The target is a DUF982 domain-containing protein from Rhizobiaceae, and the sequence used here may be just one domain of it. The site is a largely hydrophobic surface formed by helices, bordered by an acidic loop.

Target sequence: MSLNISDEFPAVRLLFGGAQRYKLVQTVADAAVVLVEDWPCDDGEEYINALVVCLSAYQHAVPARAAREALIRAADEVRIPHLSIVR

The binder is a nanobody, which starts as: QVQLVESGGGVVQPGRSLRLSCAASGSLRGIIYVGWYRQAPGKQRELVASIRSRGDDTNYADSVKGRFTISRDNSKNTMYLQMNSLKPEDTAVYYCYAERFLVLGGYYLGARDYWGQGTQVTVSS

Structure prediction before any mutation:
């Protein structure tokens, strides 16, 4: 018996390269990909926490919003600007 | 692509201490947990201690709490297990492990475990 939990959350726009490009993040998978592919470091405490939370959310052990909040903390840790798009 | 090398095992008397080391090399990006498992003859491999690769979140088996301490030195990509007050029941092969976060095809998330070859710890009089 599987439990289906939405992997979507209120969007966050991350601004990379001195705000010359952005990534729109709306799902747990989006968060995971940006952490793996676009992150400027691999050694931050909040960065590692965000990876763990993304895995937990993908496995439906925590809500998708937890991954969003962990991503924001990781962005703050490395000073990546972000804009929350609340809907 | 992650290589883990344990050292520090040996034969000691009950009540004595040992310190295990695990040096990591290779592609370390995405490692989220590191730690130690052990396997005694005829038994299944069991968790001894783990620590988040960054931060201070630790986990210990009940049988070792208060006696064993896990730590890491990220500048040397090395982790340690300080084993105090050793008992005969701590006799086992001790394995270093690392857990790496995975993204496959942009949508599948999981983790892959990497293991060292093991180091023998024997506690006997």
């Amino acid at each position: 018996m599987s439990l289906n939990i939405s992997d979507e959350f209120p969007a966050v726009r991350l601004l990379f390269g001195g705000a010359q490009r952005y990534k729109l993040v709306q799902t747990v998978a989006d968060a995971a990909v940006v952490l793996v592919e676009d992150w400027p470091c691999d050694d931050g405490e909040e960065y590692i926490n965000a990876l763990v939370v993304c895995l937990s959310a993908y496995q439906h052990a925590v809500p998708a919003r937890a991954a969003r909040e962990a991503l924001i903390r990781a962005a703050d840790e490395v000073r990546i600007p972000h804009l929350s798009i609340v809907r | 692509q992650v290589q883990l090398v344990e050292s520090g095992g040996g034969v000691v008397q009950p009540g004595r201490s040992l310190r295990l080391s695990c040096a990591a090399s290779g592609s370390l990006r995405g490692i989220i947990y590191v730690g130690w498992y052990r396997q005694a003859p005829g038994k299944q491999r069991e968790l001894v201690a783990s620590i988040r690769s960054r931060g201070d979140d630790t986990n210990y088996a009940d049988s070792v709490k208060g006696r064993f301490t896990i730590s890491r030195d990220n500048s040397k990509n090395t982790m340690y297990l300080q084993m105090n007050s050793l008992k005969p029941e701590d006799t086992a092969v001790y394995y270093c492990y690392a857990e790496r976060f995975l993204v496959l095809g942009g949508y599948y998330l999981g983790a892959r475990d990497y293991w060292g070859q093991g180091t023998q710890v024997t506690v006997s009089s």

Residues are numbered sequentially along each chain, not by an antibody scheme, and every mutation is in the binder. All structures and outcomes here come from computer prediction, not measurement. Each round mutates the working design, the best one so far.

In the first round, would Arg29 to Lys and Ile31 to Phe in CDR1, with Gly55 to Ser and Asp56 to Ala in CDR2, give a firmer hold? Arg29 hydrogen-bonds to the target's backbone at Val36 and Trp39 and lies against its Asp42. Ile31 and Gly55 only graze the target, and Asp56 makes no lasting contact.

No, the predicted hold is far weaker, so the starting design stays. No reliable pose emerges. Lysine may fail to reproduce arginine's hydrogen bonds, but any of the mutations could be responsible.

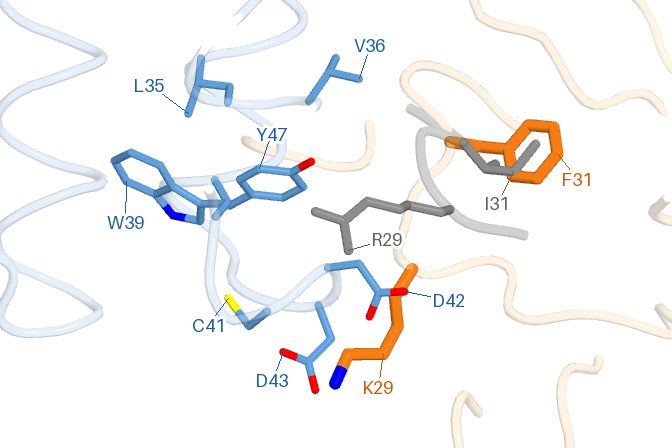
Arg29 to Lys and Ile31 to Phe, overlaid on the earlier pose near target Val36, Trp39 and Asp42, with old side chains gray, new ones orange and target residues blue. These views use one predicted model apiece and draw its polar contacts as dashes; the description keeps to bonds found in a majority of the models.

Do Gly55 to Glu and, in CDR3, Tyr107 to Ile favour binding? The old residues brush the target's Glu45 and Tyr58, respectively.

They strongly disfavour predicted binding and are dropped. The model settles on no pose, though a glutamate beside the target's Glu45 would plausibly be repelled.

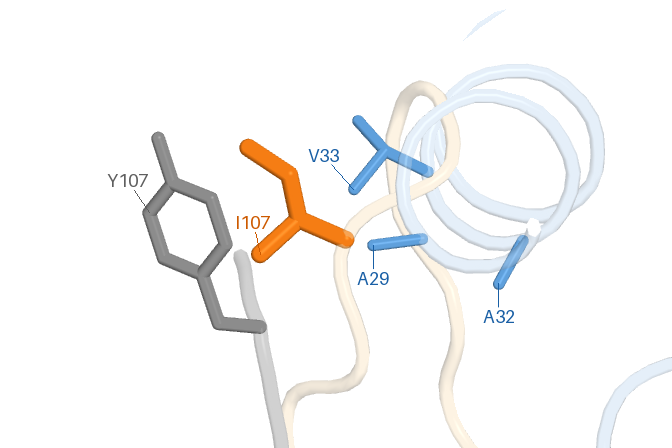
Tyr107 to Ile, overlaid on the earlier pose near target Ala29, Ala32 and Val33.

Which binds more tightly, the working design or a variant with Ser53 to Val? This CDR2 serine only skims the target's Ile48.

The working design does, by a wide predicted margin. The variant has no dependable pose. Contacts do not explain this; perhaps a branched side chain disturbs the loop's shape.

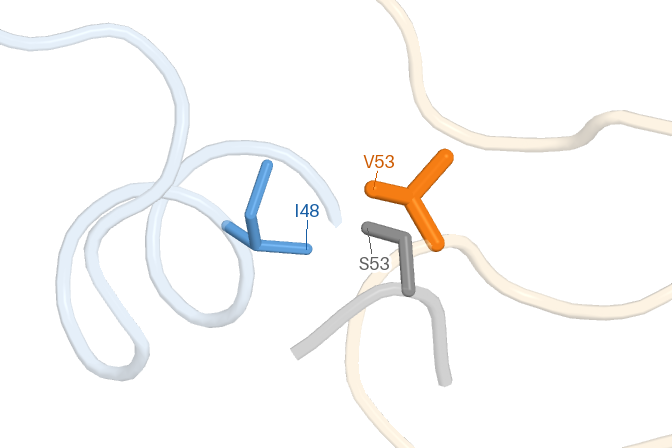
Ser53 to Val, beside target Ile48.

Would Arg54 to Ala strengthen the hold? This CDR2 arginine hydrogen-bonds to the backbone of the target's Asp43 and rests on Asp43, Gly44, Glu45 and Ile48.

Yes, the predicted hold is firmer, and this becomes the working design. Ala54 keeps only the contact with Ile48. Elsewhere, the binder's Leu109 gains the target's Ala29, while Arg52 loses target Ile48 and Val103 loses target Val36. An arginine looks well suited to an acidic loop, but a small residue may let the binder settle more comfortably.

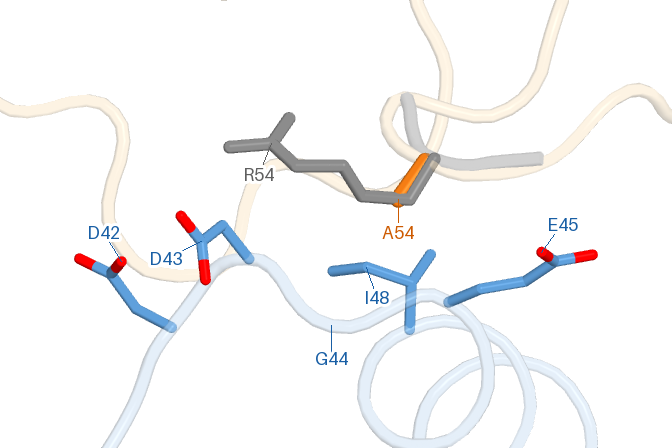
Arg54 to Ala, with target Asp43, Gly44, Glu45 and Ile48.

Is binding helped by Gly30 to Ser, Tyr33 to Arg, Gly106 to Ser and Tyr107 to Val together? Tyr33 sits against the target's Val52. Gly30 lightly touches target Leu51, while Gly106 and Tyr107 both graze target Ala29.

Predicted binding suffers badly, and the set is discarded. Without a credible pose, the cause cannot be singled out.

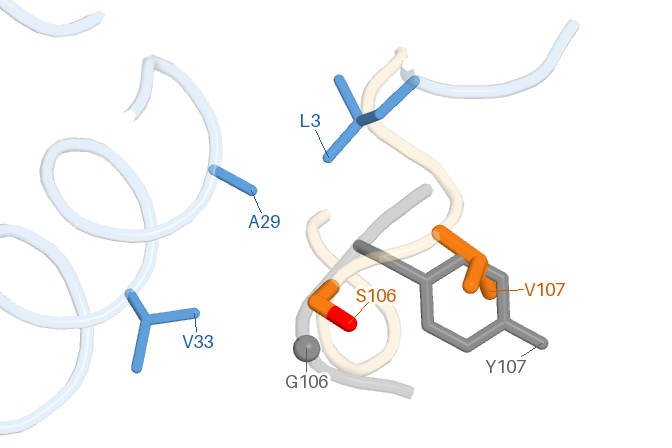
Tyr107 to Val and Gly106 to Ser, near target Ala29 and Val33.

How does a variant with Arg52 to Lys, Val103 to Leu, Tyr108 to His and Leu109 to Ile compare with the working design? Arg52 hydrogen-bonds to the target's Asn49 and leans on its Val52. In CDR3, Val103 meets target Ala32, Tyr108 meets Tyr58, and Leu109 meets Ala29, Ala32, Cys54 and Tyr58.

The variant is predicted to bind more tightly, and all four mutations carry forward. Lys52 keeps the bond to Asn49, and His108 hydrogen-bonds to Tyr58. Leu103 now also reaches the target's Val33 and Val36, while Ile109 trades Ala29 for Val28 and Leu55. Fuller coverage of the hydrophobic helices probably helps, though no single mutation can be credited.

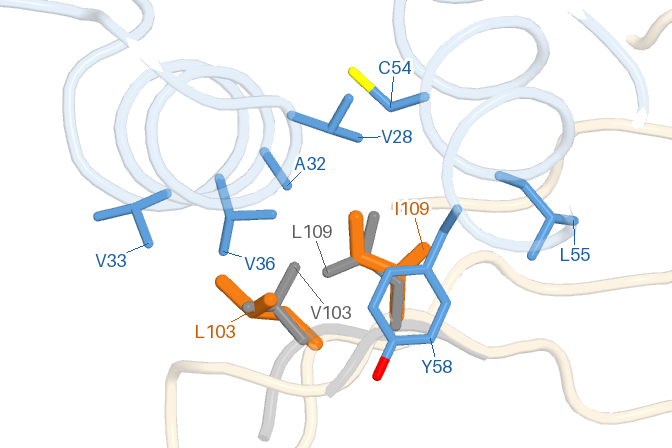
Leu109 to Ile and Val103 to Leu, among target Val28, Ala32, Val33, Val36, Leu55 and Tyr58.

Would the binder hold on better with Arg29 to Lys, Glu99 to Tyr, Phe101 to Tyr and Gly110 to Phe? Arg29 now forms a salt bridge with the target's Asp42. Phe101, in CDR3, nestles among target Ala32, Val36, Leu51, Cys54 and Leu55, and Glu99 and Gly110 just brush that Leu55.

No, the modelled hold is much weaker, with no trustworthy pose, and nothing is kept. Burying a hydroxyl at position 101 could be costly. Lys29 also features in a second failure, though never alone.

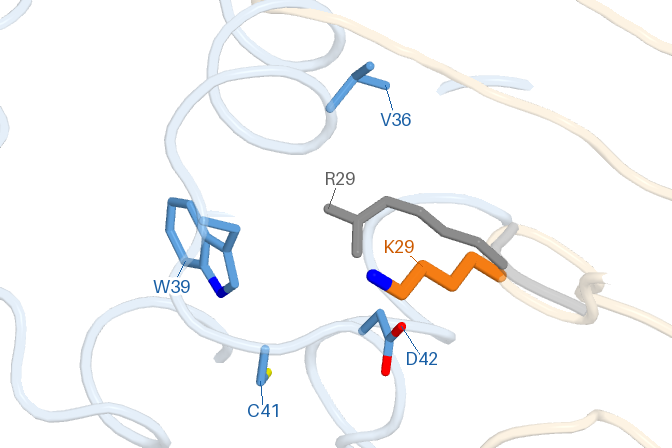
Arg29 to Lys, overlaid on the earlier pose near target Val36, Trp39 and Asp42.

What do Ser53 to Arg, Gly55 to Asp, Phe101 to Ile and Tyr107 to Val do for binding? Phe101 fills the hydrophobic patch between the helices, while the others make only glancing contact.

They sharply disfavour predicted binding and are left behind. Arg53 forms a salt bridge with the target's Asp42, but Arg29 loses its own. Asp55 sits near the like-charged target Glu45, Ile101 reaches only target Leu51 and Leu55, and Val107 stays peripheral. Repulsion and thinner packing may both contribute.

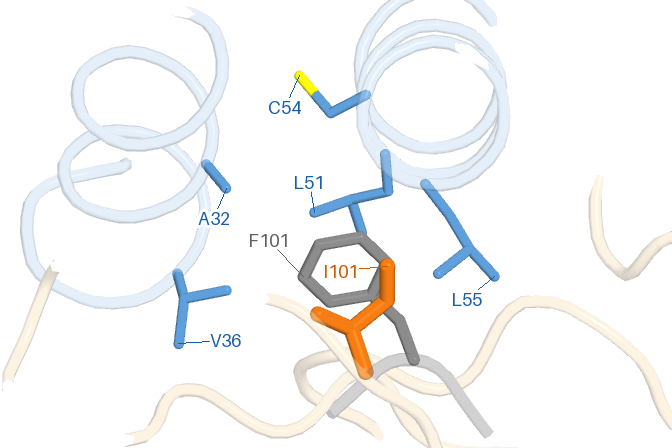
Phe101 to Ile, among target Ala32, Val36, Leu51, Cys54 and Leu55.

Which is tighter, the working design or one with Ser53 to Pro and Gly55 to Tyr? The old residues skim the target's Ile48 and Glu45, respectively.

The working design is, in the prediction. Pro53 adds little, while Tyr55 lies against the target's Glu45, Glu46 and Asn49 and hydrogen-bonds to Glu46. However, Tyr33 and Lys52 both leave target Val52, and Lys52 loses its bond to Asn49. The new contacts seem to displace more useful ones.

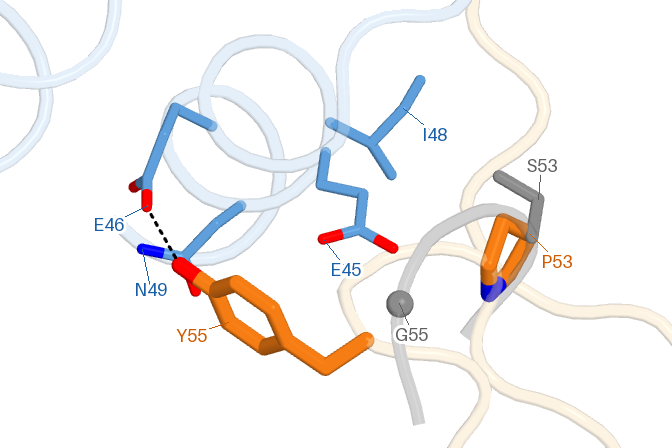
Gly55 to Tyr and Ser53 to Pro, with target Glu45, Glu46, Ile48 and Asn49.

Would Gly30 to His and Tyr107 to Gly firm up the hold? Gly30 has no consistent contact at this stage, and Tyr107 grazes the target's Ala29 and Tyr58.

Yes, a firmer hold is predicted, and both join the working design. His30 settles against the target's Val36, Tyr47 and Leu51 and hydrogen-bonds to Tyr47. Gly107 remains marginal, and His108 now also presses on target Tyr58. Histidine filling unused space is the likelier explanation, but the pair is not tested separately.

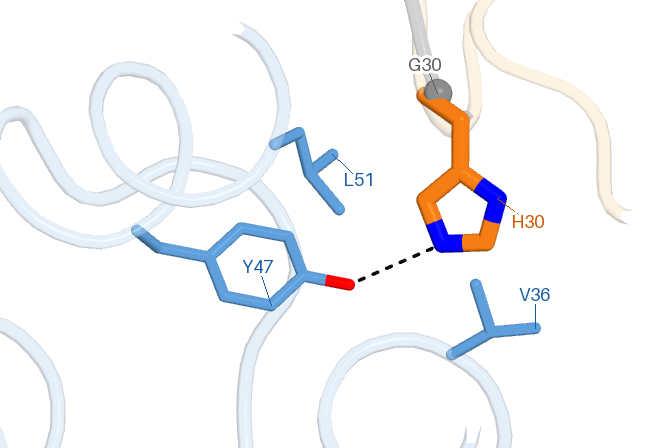
Gly30 to His, with target Val36, Tyr47 and Leu51.

Do Tyr33 to Arg and His108 to Ala favour or disfavour binding? Tyr33 rests on the target's Val52, and His108 both touches and hydrogen-bonds to its Tyr58.

They do neither: predicted binding is about the same, and the working design stands. Both new residues make only faint contact with those partners, suggesting that the old contacts are dispensable here.

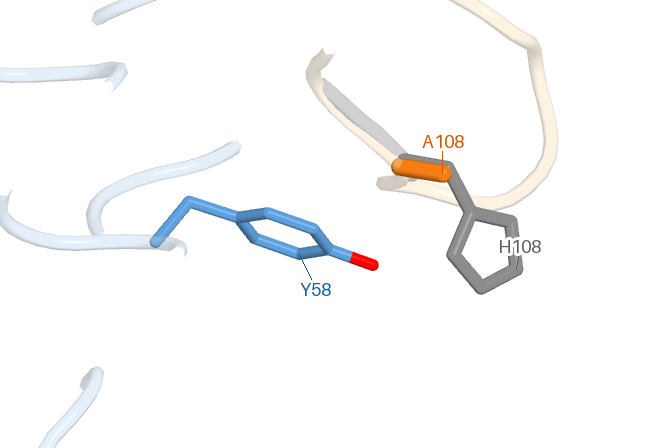
His108 to Ala, beside target Tyr58.

How does a variant with Ile32 to Phe and Tyr33 to Phe measure up? In CDR1, Ile32 fits against the target's Ile48, Leu51 and Val52, and Tyr33 shares that Val52.

The working design is expected to bind more tightly and stays. Phe32 shifts to target Val52 and Leu55, and Phe33 has no stable contact. Lys52 loses target Asn49 and Val52, and Phe101 loses target Cys54. Since position 33 tolerates arginine in the previous round, the bulky ring at 32 is the stronger suspect.

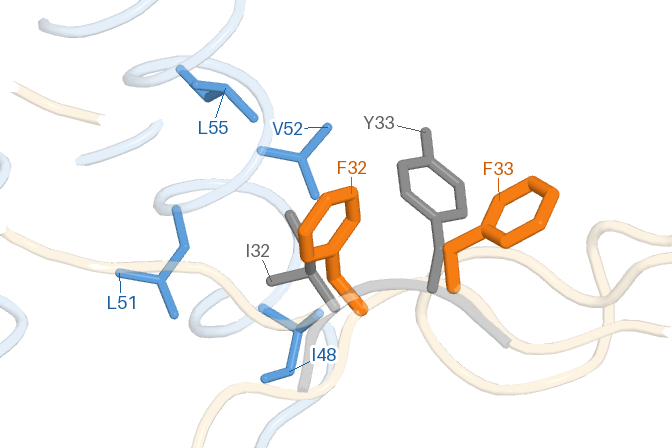
Ile32 to Phe and Tyr33 to Phe, with target Ile48, Leu51, Val52 and Leu55.

Would Gly107 to Asn tighten the grip? The glycine only brushes the target's Ala29 and Tyr58.

No, the computed grip is about as firm as before, so glycine remains. Asn107 lies against Ala29, but this contact at the rim apparently adds little.

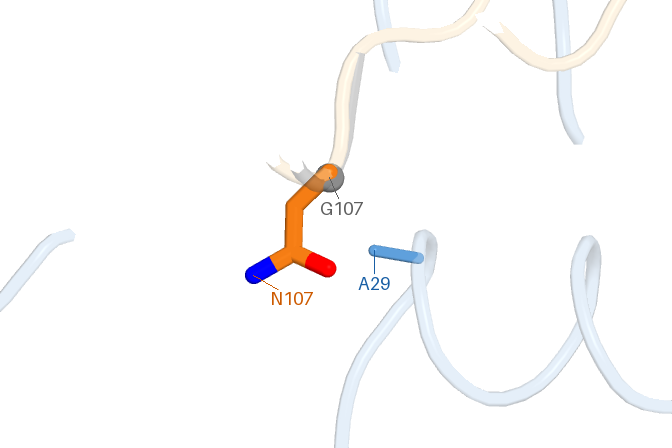
Gly107 to Asn, beside target Ala29.

Does Gly55 to Arg favour binding? The glycine sits at the edge of the target's acidic Glu45.

It heavily disfavours predicted binding and is rejected. Arg55 forms a salt bridge with target Glu46 and touches Asn49, but also approaches the like-charged target Arg73. Meanwhile Ile32 loses target Ile48, Tyr33 loses target Val52, and Lys52 loses its bond to Asn49. A side chain here may push the binder out of position or strain a turn that needs glycine.

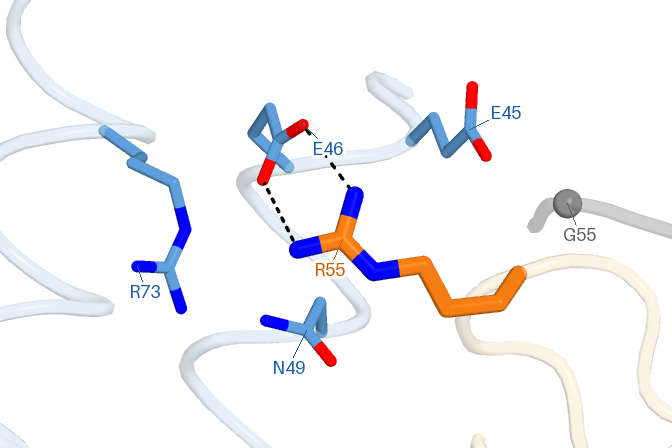
Gly55 to Arg, with the old binder overlaid on the new pose, near target Glu45, Glu46, Asn49 and Arg73.

Which holds more tightly, the working design or a variant with Ala54 to Phe and Phe101 to Ile? Ala54 touches the target's Glu45 and Ile48, and Phe101 spans the patch between its helices.

The prediction favours the working design. Phe54 reaches target Asp43, Gly44 and Ile48, but Ile101 again gives up Ala32, Val36 and Cys54. Arg29, His30 and Ile109 also lose contacts. Isoleucine is probably too short to bridge the helices, and renewed bulk at 54 may add to the cost.

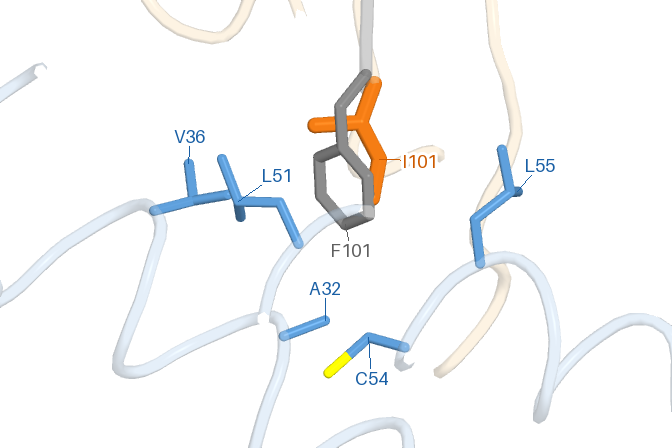
Phe101 to Ile, with target Ala32, Val36, Leu51, Cys54 and Leu55.

Would Phe101 to His give a firmer hold? The phenylalanine is surrounded by the target's Ala32, Val36, Leu51, Cys54 and Leu55.

No, the predicted hold is far weaker, no convincing pose appears, and phenylalanine stays. A smaller, polar ring presumably suits these oily surroundings poorly.

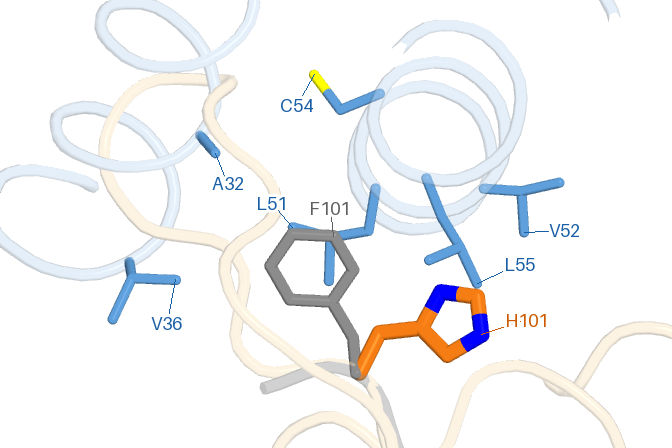
Phe101 to His, overlaid on the earlier pose among target Ala32, Val36, Leu51, Cys54 and Leu55.

The best design overall is the one from round ten. It carries Gly30 to His, Arg52 to Lys, Arg54 to Ala, Val103 to Leu, Tyr107 to Gly, Tyr108 to His and Leu109 to Ile. It is predicted to bind far better than the start, with a confidently modelled interface.

Final sequence: QVQLVESGGGVVQPGRSLRLSCAASGSLRHIIYVGWYRQAPGKQRELVASIKSAGDDTNYADSVKGRFTISRDNSKNTMYLQMNSLKPEDTAVYYCYAERFLLLGGGHIGARDYWGQGTQVTVSS

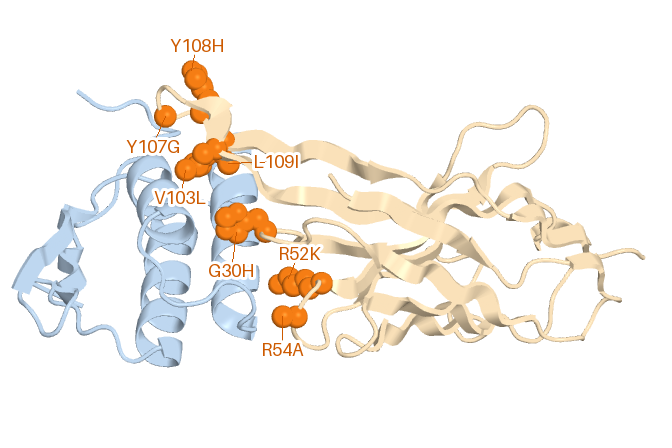
The final complex, with the target pale blue, the binder pale orange and side chains that differ from the start as orange spheres.

What does this target want from a binder? The predictions favour hydrophobic coverage of its helices, with a large nonpolar ring, Phe101, at the centre and aliphatic Ile32, Leu103 and Ile109 around it. At the edges, the favoured design places His30 against the target's Tyr47, Lys52 at its Asn49, and Arg29 by its Val36 backbone and Asp42. Binder positions 33, 107 and 108 appear more forgiving.

In CDR2 the predictions favour small residues: Ser53, Ala54 and Gly55. Every variant replacing Ser53 or Gly55 fares worse, even with new salt bridges or hydrogen bonds. The predictions also argue against a polar or smaller residue at 101 and, less certainly, against a bulky ring at 32 or lysine at 29.